Side-chain preferences of a minibinder against L-fucose mutarotase

This site on L-fucose mutarotase sets aromatic and aliphatic side chains beside charged groups and exposed backbone. A binder must cover the nonpolar surface while compensating any polar groups that it cuts off from water. Here a 72-residue helical minibinder is varied one edit at a time. All structures are predicted, and every binding outcome is computed from them rather than measured.

Target sequence: MLEGIHPLLTGELLLHLDRMGHSDAVVIADAHFPAWGLGARVIDLPGTTTPEVVAAIRTVLPLDDAPGIDLMTSADGEVLDVQQELMDAAGTSIDTTRFVERFAYYEVAKDAYLMVRTGETRKYGNALLRKGVVGHASRS

Starting binder: SEEEEDAALVARTKREIIEMLKELREVNPKNAEFVKLMEEELKKTKDPEHARLMAEAIRDILEEEKAKAAAQ

Predicted starting complex, target first:
């Protein structure tokens, strides 16, 4: 645990987030998501929800601007409560969120740099975040 | 023993998952890639809770895919 760093950001998680390039993705997976089947790099954060992990990651990870976040389209096409929580945690809105059909979502997710498995049990509780540019006017 | 019962439950749950994956492949050939992903996940499944959650997810997906096929 480090001062000024969200407690959920373990050293291993921080290492992978730092190594992600521009537009590389991290998937924050609910308990139903096939994280091991899709990804070579999987971190387990048992006993967490996807919104709280998204919020933690967002303290250090800038989002890409088109698109920064993908959510899975629900069966009825409605935005579910867990999905509203995910958008809030990411600091996004419906206008800046891309909704992707389930099987297309798995295709996008298999190219992600990192998978984070959580204990989220609500259906459609996944989010995919794409890393944006760090340091807007960086001089260092 | 209870440990033997848990192992039997995991094994039964995995067999149920395999049957659902076979059915999912039959519903639509496009599902073959997803079935392969689930088969890889199944290799990593060692505890009853993980197996149960996988079975729930695959059952829901199978029902959705059957509904799509019936609506065609």

Each candidate is compared with the baseline, the best design so far, and an edit is carried forward only where stated. All edits are to the binder.

The first candidate carries N28T, at a loop asparagine with no consistent target contact. Predicted affinity increases greatly, and the edit enters the baseline. The threonine makes no lasting contact either, so the interface does not explain the gain.

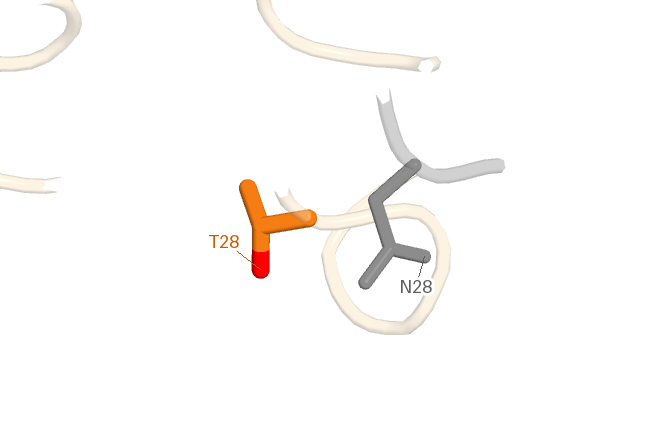
N28T, with the old side chain in gray and the new in orange; target residues, blue in other close-ups, are too distant to be drawn. Here and below, any dashes link polar atoms that lie close in one sampled model; a bond that most other predictions lack is treated as absent in the text.

E64A shortens a helix 3 glutamate that lies against target A75, forms a salt bridge with R102 and hydrogen-bonds to Y124. The candidate is a poorer predicted binder. Alanine keeps none of these contacts, and binder M38 and A57 lose their packing on target P34 and H32, respectively. The carboxylate probably helps anchor the helix.

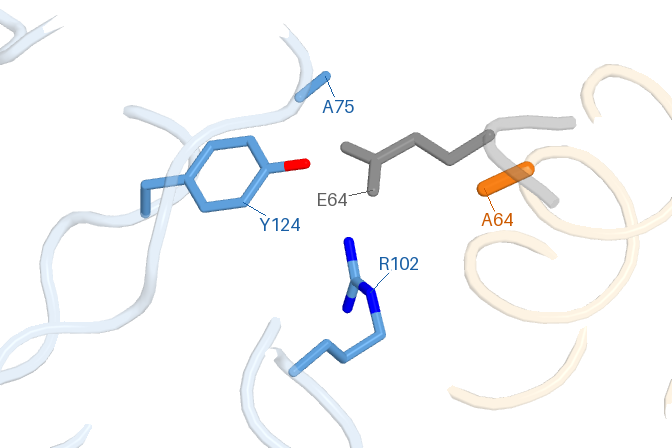
E64A beside target A75, R102 and Y124.

N31Y replaces a loop asparagine that rests on target F103. The result is a large predicted loss. The model cannot place this candidate reliably, so its contacts are unknown; the ring may be too bulky here, or the loop may depend on asparagine for its shape.

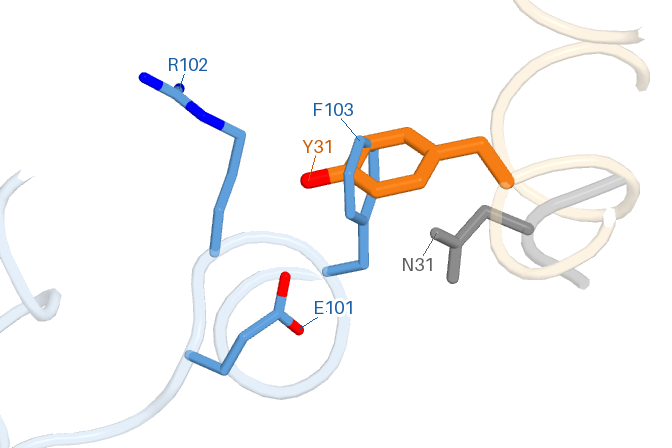
N31Y overlaid on the baseline pose, with target E101, R102 and F103.

N31P exchanges the same asparagine, next to target F103, for proline. This candidate comes out far behind in the prediction, again without a dependable binding pose. Losses with two such different residues suggest a specific role for asparagine, which can adopt turn geometries that proline cannot and tyrosine seldom does.

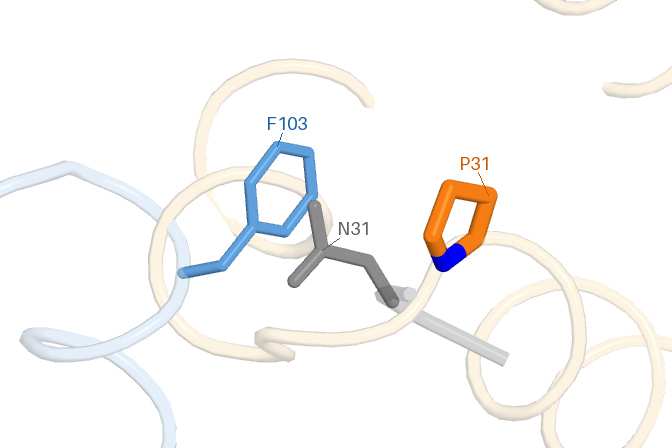
N31P overlaid on the baseline pose, with target F103.

In helix 3, L53F enlarges a leucine that only grazes target A31 and H32. A large predicted gain follows, and the candidate becomes the baseline. Phenylalanine sits against target A31, H32 and T121, probably filling space that leucine leaves open. Binder E41 also gains contacts with target P34 and W36, and binder K44 with W36, although binder I61 leaves target Y106.

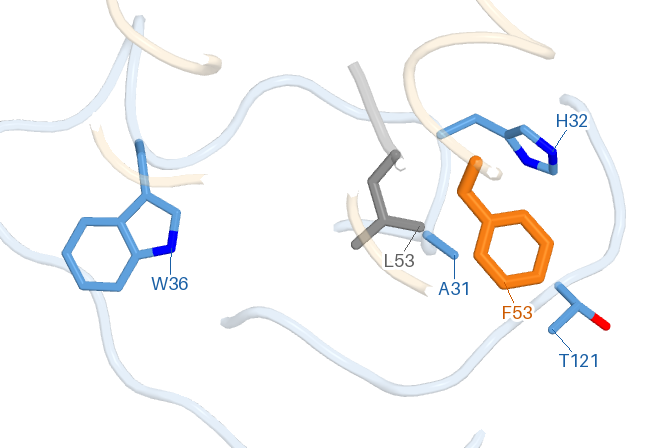
L53F among target A31, H32, W36 and T121.

F34V alters the helix 2 phenylalanine that lies against target F103 and Y106. Predicted affinity decreases sharply. Valine still touches both rings and adds target E107, but binder E41 loses its hydrogen bonds to the backbone of target W36 and G37. A small branched residue probably cannot replace the broad aromatic face without changing how the helix sits.

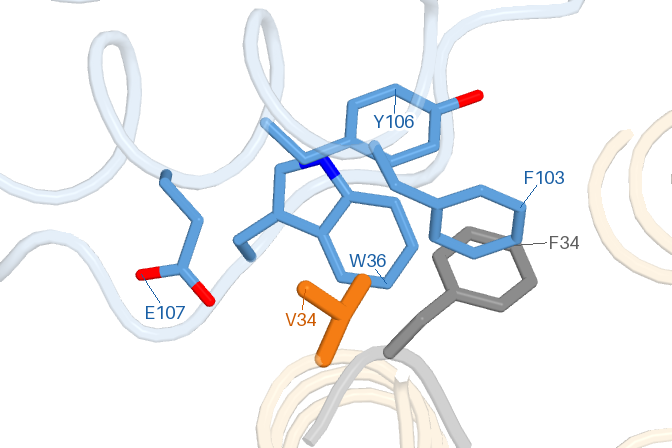
F34V with target W36, F103, Y106 and E107.

K44V replaces a helix 2 lysine that leans on target W36. The candidate comes out behind in the prediction. Valine finds no stable partner, the binder shifts, and its F53 parts from target A31 and H32. Lysine's long aliphatic stem plausibly reaches the indole ring where valine cannot.

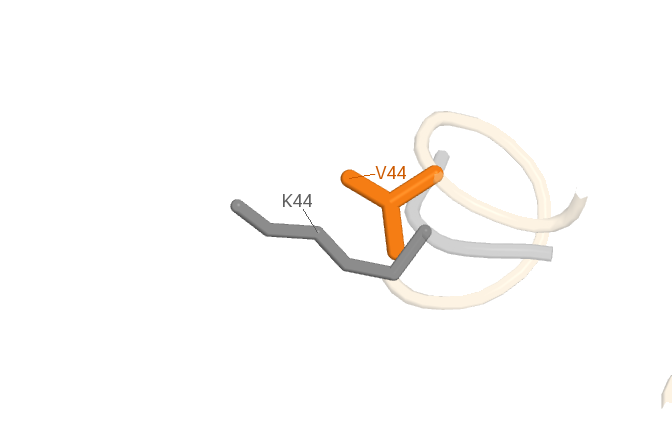
K44V, with the previous binder overlaid on the new pose and no target residue near enough to draw.

E65W puts tryptophan in place of a helix 3 glutamate that touches target F103. The predicted loss is large. Tryptophan also meets F103, but the pose moves, costing binder E41 and K44 contacts around target P34 and W36. Accommodating the large ring seems to disturb the other end of the interface.

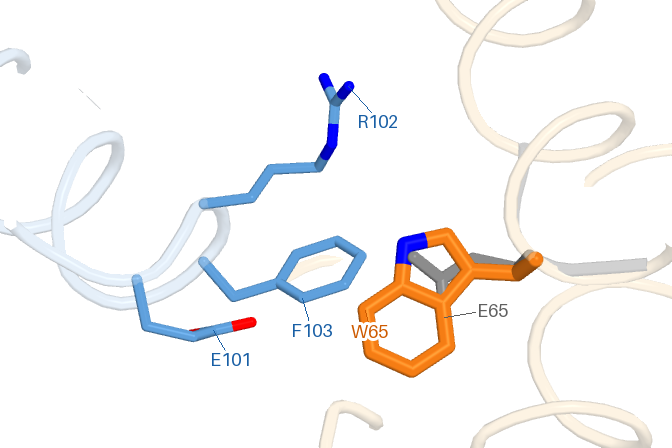
E65W near target E101, R102 and F103, with the previous binder overlaid on the new pose.

A57N changes a helix 3 alanine nestled against target H32. Predicted affinity decreases. Asparagine keeps that packing and adds hydrogen bonds to the H32 backbone and target R102, while binder M54 loses contact with H32. The new bonds may not repay the cost of stripping water from an amide.

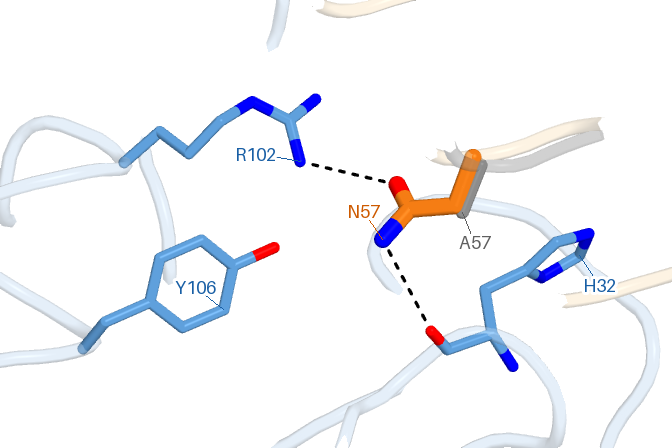
A57N with target H32, R102 and Y106.

E64F edits the glutamate that, in the current baseline, hydrogen-bonds to target Y124. This is a much poorer predicted binder. Phenylalanine rests on target A75 but cannot make that bond, and binder L37, E41 and K44 each lose packing. Together with E64A, this suggests that the position needs its polar group, for which nonpolar bulk is no substitute.

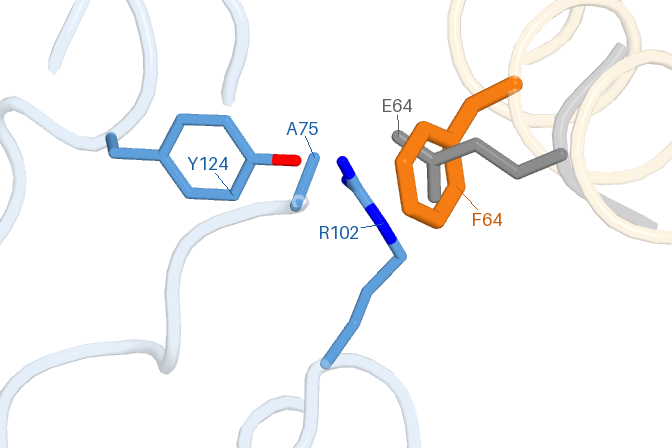
E64F beside target A75, R102 and Y124.

D60Q substitutes a neutral amide for the helix 3 aspartate that forms a salt bridge with target K123. Predicted affinity decreases steeply. Glutamine touches K123 and hydrogen-bonds to target H32, but the binder shifts and helix 2 loses contacts with target P34, W36 and L38. The charge pair probably holds the binder in register better than the new hydrogen bond does.

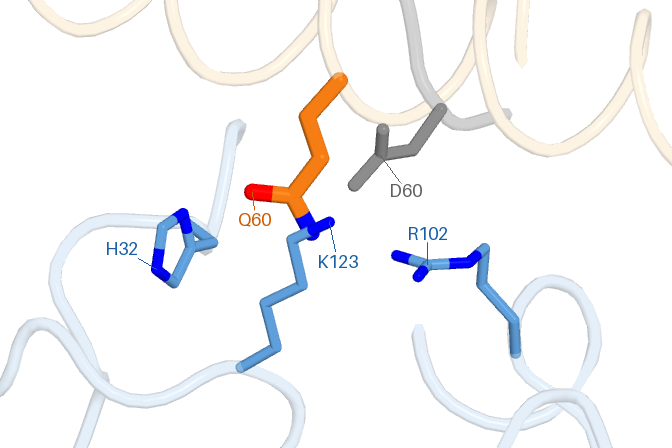
D60Q with target H32, R102 and K123.

A57S adds a hydroxyl to the alanine facing target H32. The prediction puts the candidate far behind. Serine still touches H32, but binder M54 loses its packing there and binder E56 its hydrogen bond. Since serine fares poorly despite being smaller than asparagine, polarity is a likelier shared problem than size; both also favor a helix less than alanine does.

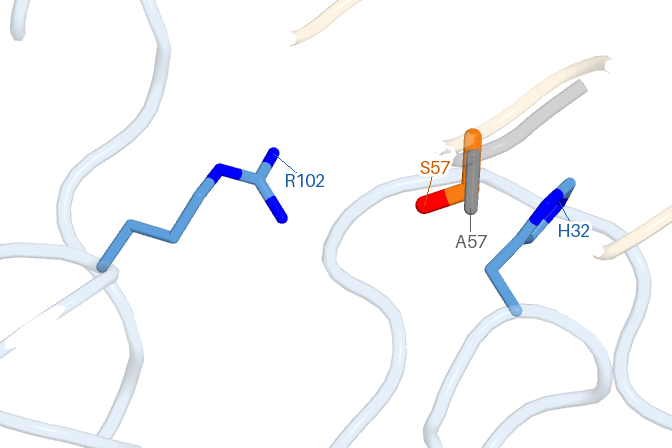
A57S beside target H32 and R102.

E56S shortens a helix 3 glutamate that hydrogen-bonds to target H32 and lies against both H32 and K123. The outcome is a predicted loss. Serine holds neither partner, and in the altered pose binder E41 gives up contacts with target P34 and W36. The side chain is probably too short to span the gap.

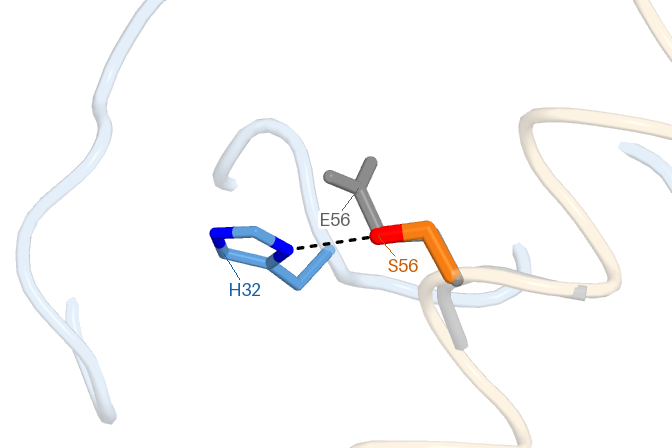
E56S near target H32, with the previous binder overlaid on the new pose.

E41W replaces the helix 2 glutamate that contacts target P34 and W36 and hydrogen-bonds to the backbone of A35, W36 and G37. Predicted affinity decreases greatly. No reliable pose emerges, so new contacts cannot be assigned. An indole may simply be too large to fit so close to the target backbone.

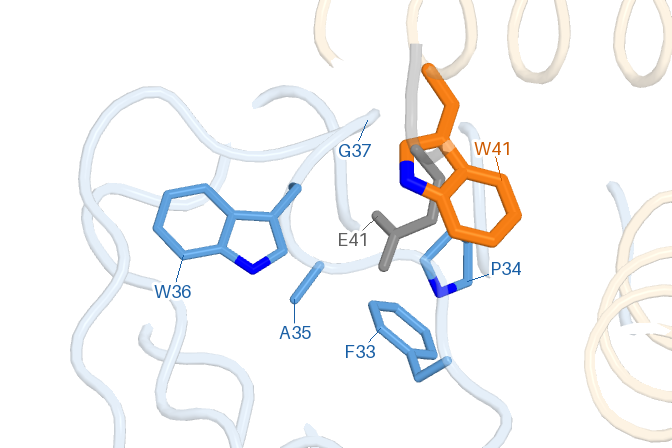
E41W overlaid on the baseline pose, with target F33 through G37.

E41V swaps that glutamate, with the same packing and backbone hydrogen bonds, for valine. The candidate comes out ahead in the prediction and becomes the baseline. Valine fits against target P34, W36, G37 and L38. Binder T45 gains a hydrogen bond to target W36, binder L37 reaches target K110, and binder K44 moves from target W36 to G37, while binder M54 leaves target H32. Compact nonpolar packing appears to outweigh the lost hydrogen bonds, perhaps because no charge has to be partly buried.

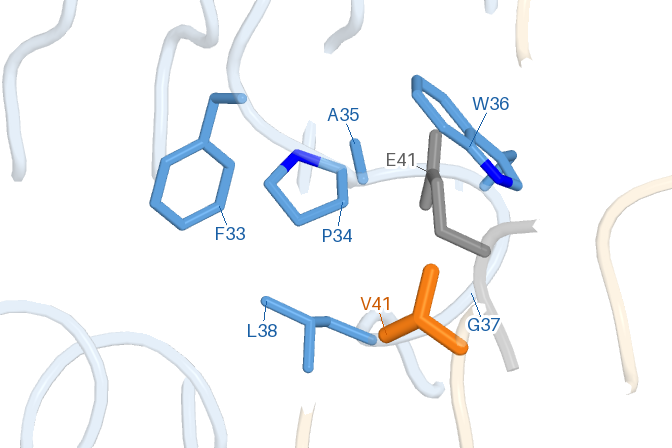
E41V with target F33 through L38.

M38Y introduces tyrosine at a helix 2 methionine that covers target P34. A large predicted loss results. Tyrosine keeps that contact, but binder V41 separates from target W36 and L38, and binder L37 from target K110. Binder H50 gains a hydrogen bond to target R117, while binder E33 comes close to the like-charged target E107. The rigid ring probably displaces neighbors that flexible methionine accommodates.

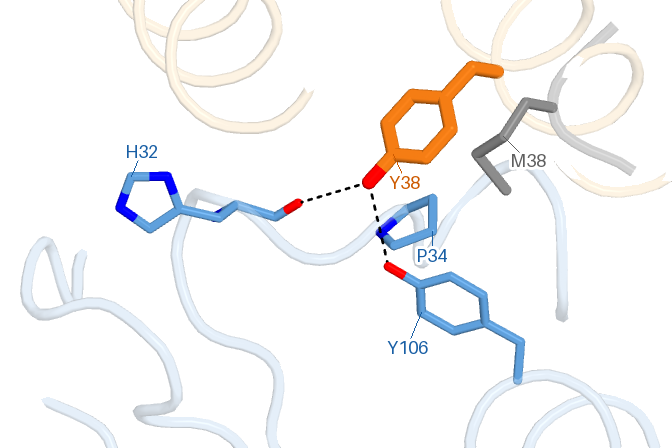
M38Y with target H32, P34 and Y106.

The best design of the series combines N28T, L53F and E41V. It is a far better predicted binder than the start, and its interface is modelled with confidence.

Final binder: SEEEEDAALVARTKREIIEMLKELREVTPKNAEFVKLMEEVLKKTKDPEHARFMAEAIRDILEEEKAKAAAQ

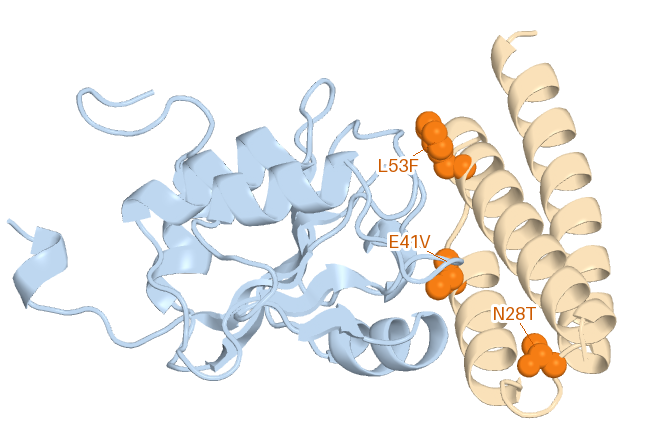
The final complex, with the target in pale blue, the binder in pale orange and the side chains from N28T, L53F and E41V as orange spheres.

The predictions favor an interface carried by helices 2 and 3. Its nonpolar part uses aromatic binder residues at 34, against target F103 and Y106, and at 53, against target A31, H32 and T121. Binder position 41 prefers a compact hydrophobic side chain, 38 a flexible methionine and 57 a small alanine. The polar part relies on acidic binder residues: E56 for target H32, D60 for target K123, and E64 for target R102 and Y124. The binder also does best with a long lysine at 44, asparagine at 31 and, for reasons the contacts do not show, threonine at 28.

The predictions disfavor large rings at binder positions 31, 38, 41, 64 and 65, proline at 31, polar groups at 57, shortened side chains at 34, 44 and 56, and removal of the charge at 60 or 64. A new local contact tends not to help when it comes at the expense of packing elsewhere.